Researcher: The target is a bacterial immunity protein 52 domain-containing protein, perhaps just one domain of it. We start from an antibody Fv.

Target: MGPWSAVAKLLSEAVKIWRPLVATVDTQKYVRVFPDRPAVGWMIYLPTILTEHHVPEAHALIGVADEGNQQMGTIVVSVTDGAFSGTDPEHVRSANAIEVRLVDQDLLPRYIDL

Starting Fv: VH: EVQLVESGGGLVQPGGSLRLSCAASEFTIGDSSMSWVRQAPGKGLEWVSVIRRLSRTLYADSVKGRFTISRDNSKNTLYLQMNSLRAEDTGVYYCARERVLRLDYWGQGTLVTVSS VL: DIQMTQSPSSLSASVGDRVTITCQASQDIGGSVNWYQQKPGKAPKLLIFDASRLQTGVPSRFSASGSGTDFTFTISSLQPEDIATYYCHQRYSYSDTFGQGTRLEIK

Predicted starting complex, target first:
């Protein structure tokens, strides 16, 4: 189990407790594509079921289920080759591509709508 | 409240063309994905096309190459240009707003009849 | 390419009855199913999304469940205003597919 899967597991447990409208794992150096919306960065939780057809750029998609096995949402992971670096061009490209994909499908909320 | 009003339906011969309009109010059409869904008389719903927030388009195989979805953000209006119409294109055409993979608001529909 | 098959095609029930409609996908689609209600002469209305989650403002007598290929929609106590055709709708892929619909009548 790599470091991304440990972080994703932690995020999943936090999501089950807090039931957020959105949650992210990011670094200060990463610059998001859309300033009025949450960044993807390394990982973003969204409270809807997402598949590889919705987010083909994701390196991983992790479903989050509640105590009754009802799907709560999805964690979208930008990179799985190590910890996310906001200065690694390939990591930034992946996170940016996912943000654009999510906005295009109206899946990344604006802060004003939260 | 969000409103969507379709217009431009009518009677047309096979091989003809129509342009449908969908006027939106109470939201900015460019901030959402917008879809066309049709319903043949007495039949079920059939998705036709979507234009995404960043203007990418998708079409059902049955209309690909014949129909073009577009929008004019300055008029807050969605369009469906329908060319090379066939009898099987007959039906009520709804525009719908898509948010988070859900069609949450629908217009009243406009009837298109393709008949010789 | 994903086919959604609804059962039954139509049904008739009395006020107060429990009504169940099923939908089967041609492949595993997880929970990527929405349910719509279309009353006679009206546009469809979203009731349920992501297989089981109720849209805001929808009465609690409506519920749904399922994952994979088999999905169920339930009205716990049928009301006169529930006369409609009900559609399942897959959103697993970027192309949309509706079920053929289930017409519900009140006896």
């Amino acid at each position: 189990m790599g470091p991304w899967s440990a972080v994703a597991k932690l995020l999943s447990e936090a999501v089950k407790i807090w039931r957020p409208l959105v949650a992210t794992v990011d670094t200060q150096k990463y610059v998001r594509v859309f300033p009025d919306r949450p960044a993807v960065g390394w990982m973003i939780y969204l409270p809807t079921i997402l598949t590889e057809h919705h987010v083909p750029e994701a390196h991983a998609l992790i479903g989050v289920a509640d105590e009754g096995n009802q799907q709560m949402g999805t964690i979208v992971v930008s990179v799985t080759d190590g910890a996310f670096s906001g200065t690694d061009p390939e990591h930034v490209r992946s996170a940016n591509a996912i943000e654009v994909r999510l906005v295009d499908q109206d899946l990344l909320p604006r802060y004003i709508d939260l | 409240e969000v409103q969507l009003v379709e217009s431009g339906g009518g009677l047309v011969q096979p091989g003809g063309s129509l342009r449908l309009s969908c006027a939106a109010s109470e939201f900015t059409i460019g901030d959402s994905s917008m879809s066309w869904v049709r319903q043949a008389p007495g039949k079920g719903l059939e998705w036709v096309s979507v234009i995404r927030r960043l203007s990418r388009t998708l079409y059902a195989d049955s209309v690909k190459g014949r129909f073009t979805i577009s929008r004019d953000n300055s008029k807050n209006t969605l369009y469906l240009q329908m060319n090379s119409l066939r009898a099987e294109d007959t039906g009520v055409y709804y525009c719908a707003r898509e948010r988070v993979l859900r069609l949450d608001y629908w217009g009243q529909g406009t009837l298109v009849t393709v008949s010789s | 390419d994903i086919q959604m098959t609804q059962s039954p095609s139509s049904l008739s029930a009395s006020v107060g009855d429990r009504v169940t409609i099923t939908c089967q996908a041609s492949q595993d689609i997880g929970g990527s199913v929405n349910w719509y209600q279309q009353k006679p002469g009206k546009a469809p209305k979203l009731l349920i999304f992501d297989a089981s989650r109720l849209q805001t403002g929808v009465p609690s007598r409506f519920s749904a469940s399922g994952s994979g290929t088999d999905f169920t929609f339930t009205i716990s106590s049928l009301q006169p205003e529930d006369i409609a055709t009900y559609y399942c709708h897959q959103r697993y892929s970027y192309s949309d597919t509706f079920g053929q619909g289930t017409r519900l009548e009140i006896k």

Where is the site?

Modeller: Mostly on loops, around target T48 to H54 and D104 to R110, the latter stretch partly helical. Numbering is sequential along each chain. Nothing here is measured: the structures are computed, and each effect is judged from a predicted interface.

Researcher: What happens with VL D50A and VL Y92H?

Modeller: VL D50 hydrogen-bonds to target T48 and the I49 backbone, while VL Y92 bonds to target T51, E52 and H54 and rests against H53. Predicted binding is weaker. Alanine loses both bonds and histidine holds only T51, so either loss could be responsible.

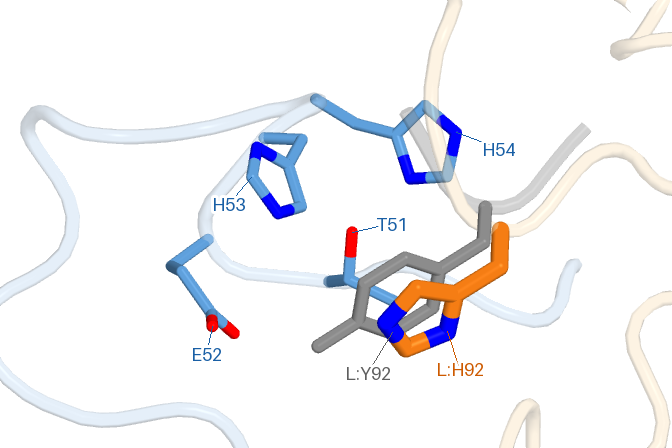
VL Y92H beside target T51, E52, H53 and H54, with the old side chain gray, the new orange and the target blue. In every panel, a dashed line is a polar contact in that particular model; the discussion ignores those that don't recur across predictions.

Researcher: And VH S33T with VL G31T?

Modeller: VH S33 grazes target D104 and Q105, and VL G31 grazes target I49. The design is far less likely to bind, by the model, which cannot place it reliably. Branched threonine may crowd either spot.

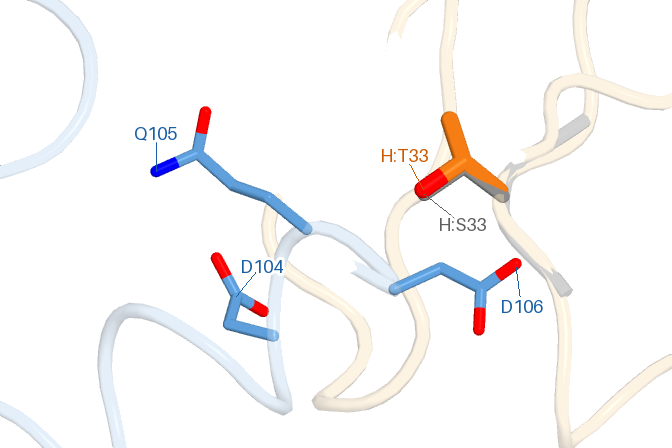
VH S33T near target D104, Q105 and D106.

Researcher: What about VL G31D and VL Y92F?

Modeller: The glycine lies by target I49, and the tyrosine spans target T51 to H54. Predicted binding is much weaker, with no dependable pose. A charge beside hydrophobic I49 or the missing tyrosine hydroxyl might be the cause.

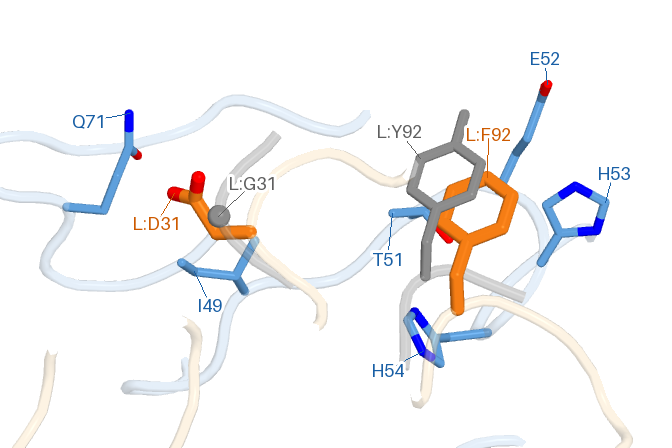
VL Y92F and VL G31D with target I49, T51, E52, H53 and H54.

Researcher: Suppose we combine VH L54V and VL Y92D.

Modeller: VH L54 leans on target D104 and bonds to it through its backbone, and VL Y92 again covers target T51 to H54. This is a poorer predicted binder. Valine loses the bond, and aspartate keeps only the H53 contact. New bonds elsewhere apparently cannot compensate, and VL D50 also releases target T48.

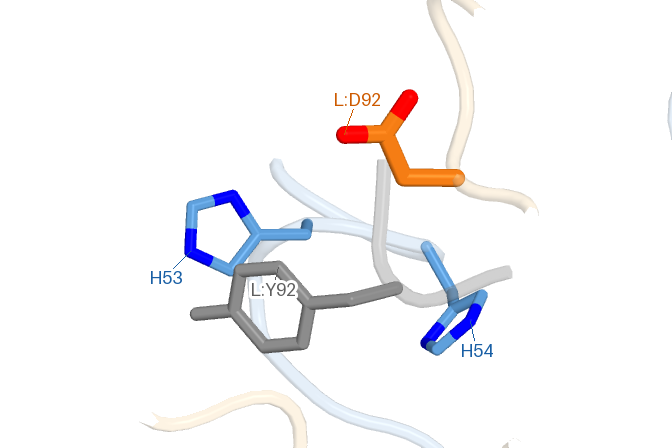
VL Y92D by target H53 and H54, with the old binder laid onto the new pose.

Researcher: How do VH S33N and VH E98L fare?

Modeller: The serine brushes target D104 and Q105, and the glutamate brushes target D106. The pair is predicted to impair binding severely, leaving no trustworthy pose. As with threonine, VH position 33 may lack room, though losing the glutamate could matter equally.

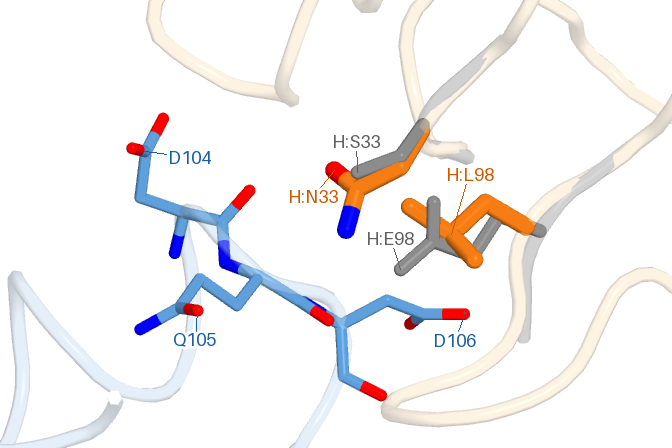
VH S33N and VH E98L near target D104, Q105 and D106, with the variant laid onto the earlier design's pose.

Researcher: What of VL S32A with VL S93N?

Modeller: VL S32 lightly contacts target I49 and T51, as VL S93 does target H53 and H54. Predicted binding is stronger, making this the current lead. Asparagine settles against H53 and alanine still skims I49. VL Y92 loses its H54 bond, but VL R91 now bonds to target T48 and the I49 backbone, which may explain the gain.

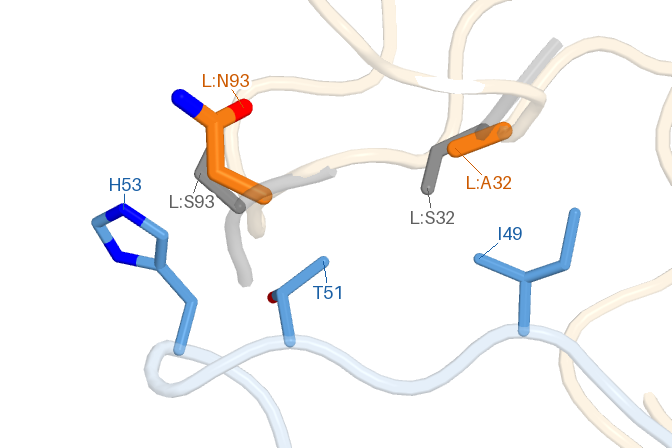
VL S93N and VL S32A with target I49, T51 and H53.

Researcher: On that lead, what do VH R53Y and VH L54K do?

Modeller: VH R53 lies against target V103 and D104, sharing a backbone bond with D104, but sits near like-charged target R37. VH L54 contacts target F34 and D104. The design is predicted to bind more weakly. Tyrosine bonds to R37, yet both backbone bonds to D104 vanish and VH R52 leaves D104 and Q105, probably a poor trade.

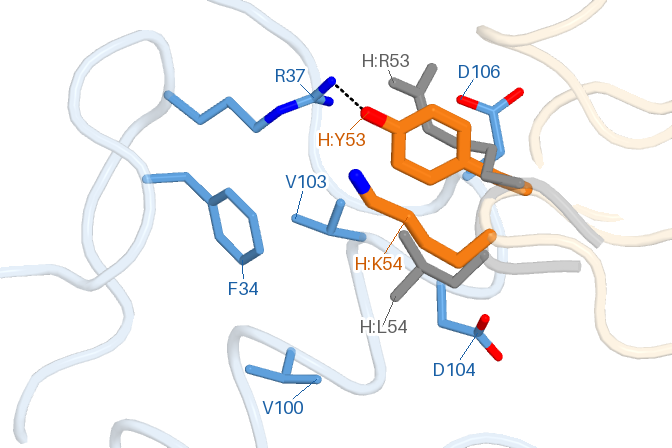
VH R53Y and VH L54K with target F34, R37, V103 and D104.

Researcher: And VH R53L with VH L54V?

Modeller: These replace the same residues over target F34, V103 and D104. Binding is less likely, by the model. The D104 bonds survive and the charge repulsion is gone, so apart from the lost F34 contact, little explains the result.

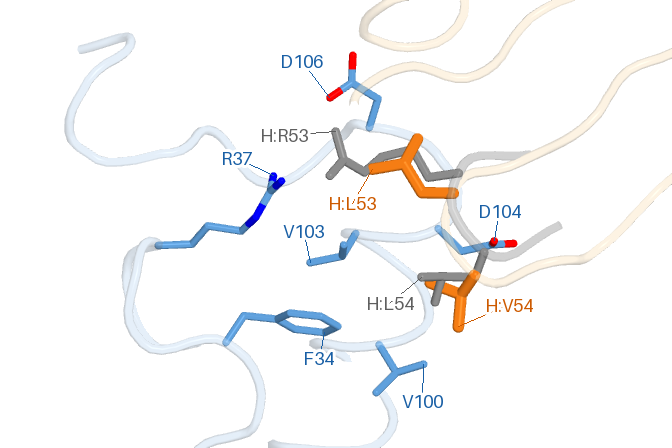
VH R53L and VH L54V with target F34, R37, V103 and D104.

Researcher: What about VH L103F and VL G30E?

Modeller: Neither original residue touches the target consistently. The pair is predicted to improve binding, and this becomes the current lead. Glutamate just reaches target I49, T51 and Q71, while phenylalanine has no lasting target contact. Such light contacts don't account for the gain.

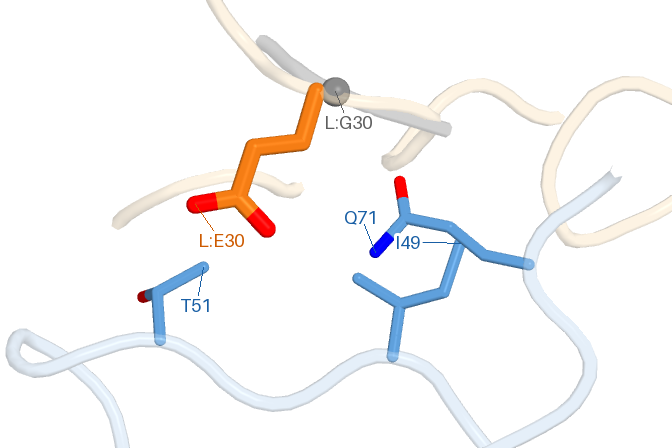
VL G30E near target I49, T51 and Q71.

Researcher: How about VH V100N and VL R53N?

Modeller: VH V100 nestles against target T48 and L107. VL R53 now forms a salt bridge with target D66, bonds to the Q71 backbone and lies on M72. Predicted binding is weaker. The VH asparagine bonds to T48, but VL D50 and VL R91 stop doing so, and the VL asparagine only brushes Q71. Lost hydrophobic contact and shorter reach may both count.

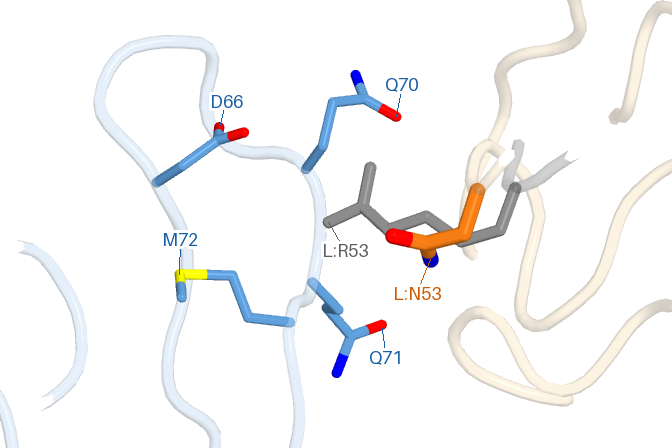
VL R53N with target D66, Q70, Q71 and M72.

Researcher: What follows from VH R99W and VL Y94F?

Modeller: VH R99 makes a salt bridge with target D106. VL Y94 bonds to the target H53 backbone and contacts H53 and H54. The result is a poorer predicted binder. Tryptophan lies against D106 without pairing its charge, a plausible cost, while phenylalanine only skims target H53 and Q105.

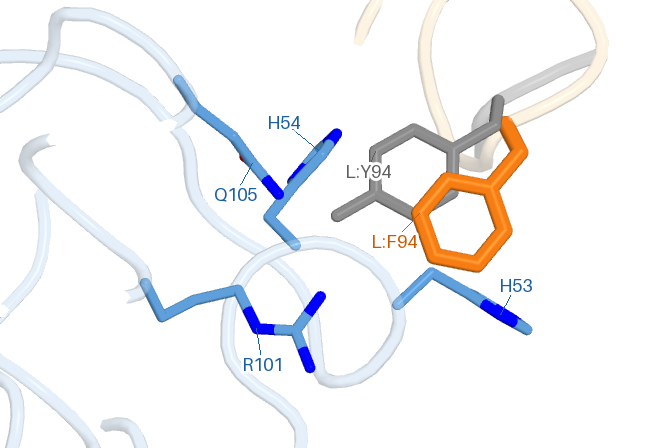
VL Y94F with target H53, H54 and Q105.

Researcher: And VH L101N together with VL R53H?

Modeller: The leucine sits against target H54 and L107, and the arginine reaches target D66, Q71 and M72. These are predicted to impair binding. Asparagine makes only faint contacts, histidine keeps just the Q71 bond, and VL R91 loosens from target T48 and I49. A polar residue probably suits the spot beside L107 poorly.

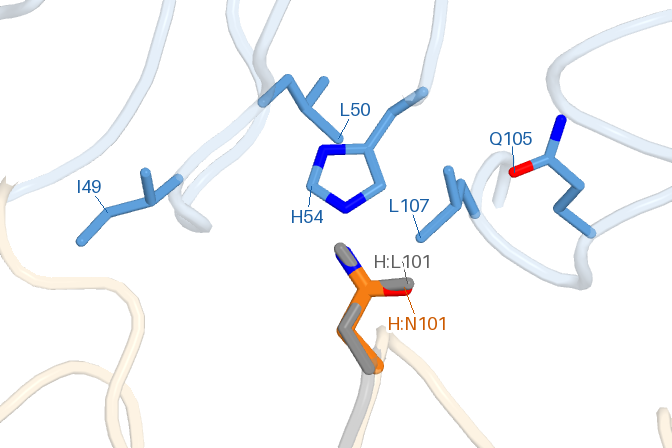
VH L101N with target I49, L50, H54 and L107.

Researcher: What about VH L54G with VL R53K?

Modeller: The leucine rests on target D104, and the arginine pairs with target D66. Predicted binding is about unchanged, so the current lead stays. Glycine keeps a backbone bond to D104, and lysine lies on target M72, bonding to the P47 and M72 backbones. Neither the leucine side chain nor the D66 salt bridge seems essential.

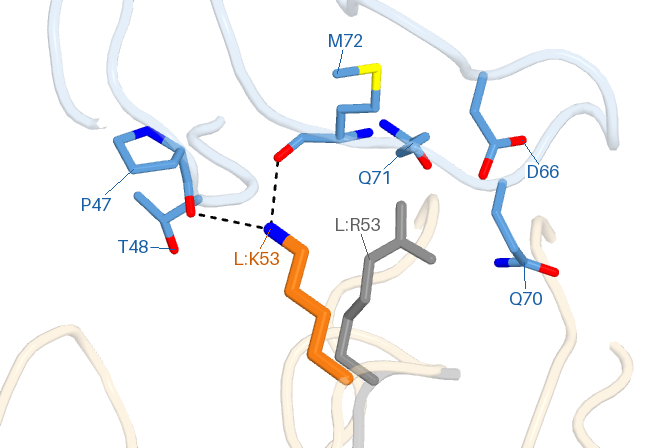
VL R53K with target P47, D66, Q71 and M72.

Researcher: Suppose we make VH L54F and VL D50R.

Modeller: VH L54 meets target D104, and VL D50 bonds to target T48 and I49. The design is predicted to bind far more weakly. Phenylalanine reaches target F34, V100 and V103, but arginine bonds to the target P47 and M72 backbones instead, and VL R91 loses its T48 and I49 bonds. Disrupting that network may outweigh the added packing.

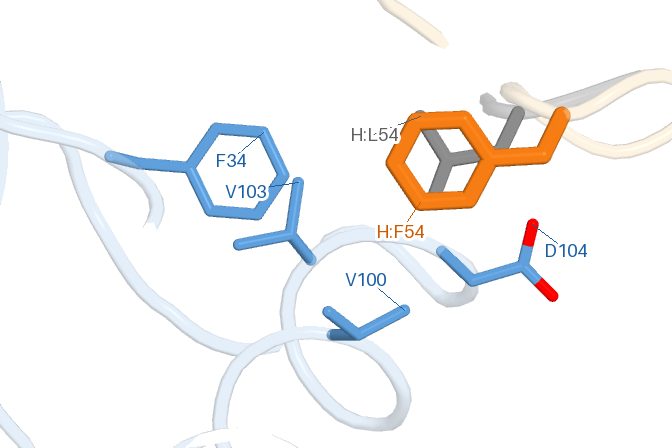
VH L54F with target F34, V100, V103 and D104.

Researcher: And VH R53E with VH L54K?

Modeller: Both original residues hold target D104 through their backbones, with the arginine near target R37. This is a much poorer predicted binder, and its placement is uncertain. Glutamate could complement R37 but might be repelled by D104, and the lysine's share is unknown.

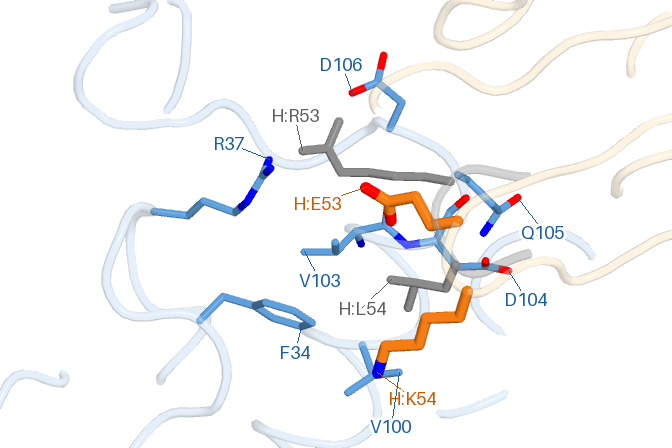
VH R53E and VH L54K near target R37, V103 and D104, with the variant laid onto the earlier design's pose.

Researcher: What do VH R56S and VH R102W do?

Modeller: In the current lead, VH R56 forms a salt bridge with target D104, close to target R101, and VH R102 grazes target T48. Binding becomes far less likely, by the model, and no reliable pose emerges. Removing two positive charges facing a partly acidic site may be costly, as may tryptophan's bulk.

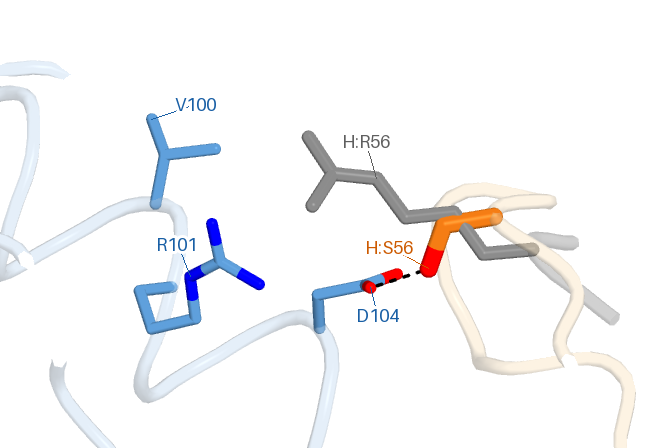
VH R56S with target V100, R101 and D104.

Researcher: What about VL Y94I and VL S95I?

Modeller: VL Y94 contacts target H53 and H54 and bonds to the H53 backbone, while VL S95 has no regular target contact. The design is predicted to bind more tightly and becomes the current lead. VL I94 only brushes H53 and VL I95 makes no steady contact, so the contacts leave this unexplained.

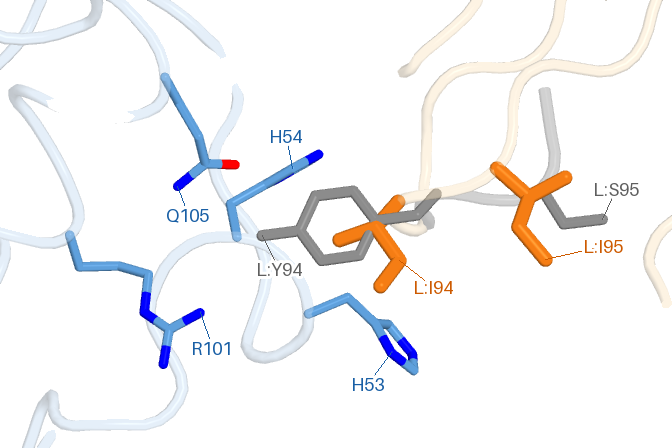
VL Y94I and VL S95I near target H53, H54 and Q105.

Researcher: Which design is best overall?

Modeller: That one, carrying VH L103F and VL G30E, S32A, S93N, Y94I and S95I. Its predicted binding is far stronger than the starting design's, and its interface is modelled with confidence.

Final Fv: VH: EVQLVESGGGLVQPGGSLRLSCAASEFTIGDSSMSWVRQAPGKGLEWVSVIRRLSRTLYADSVKGRFTISRDNSKNTLYLQMNSLRAEDTGVYYCARERVLRFDYWGQGTLVTVSS VL: DIQMTQSPSSLSASVGDRVTITCQASQDIEGAVNWYQQKPGKAPKLLIFDASRLQTGVPSRFSASGSGTDFTFTISSLQPEDIATYYCHQRYNIIDTFGQGTRLEIK

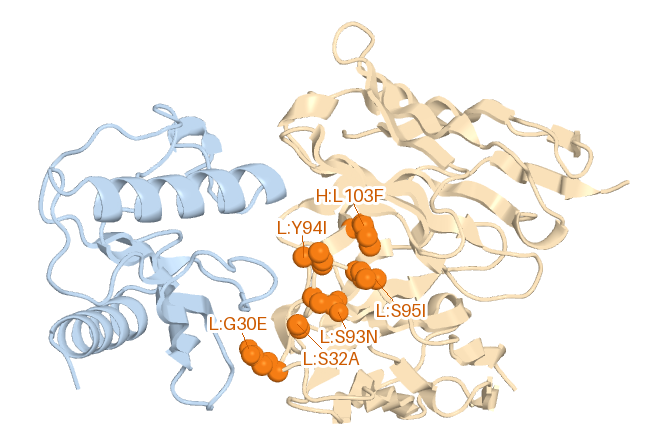
The final complex, with the target pale blue, the binder pale orange and side chains that differ from the start as orange spheres.

Researcher: So what does this target want from a binder?

Modeller: Substitutions came in pairs, so single-position advice is inference. The predictions favor keeping the main contacts and varying the periphery. On VH, that means arginine at 99 for target D106, D31 opposite target R110, and hydrophobic V100 and L101 against target T48, H54 and L107. VH R52 and R53 cover target V103 to Q105, and position 54 can be small while its backbone bonds to D104.

On VL, they favor D50 and R91 bonding around target T48 and I49, Y92 and N93 against target T51 and H53, and a long positive side chain at 53. They disfavor enlarging VH S33 or VL G31, replacing VL D50 or Y92, making VH V100 or L101 polar, and removing the VH arginines at 53, 56, 99 or 102.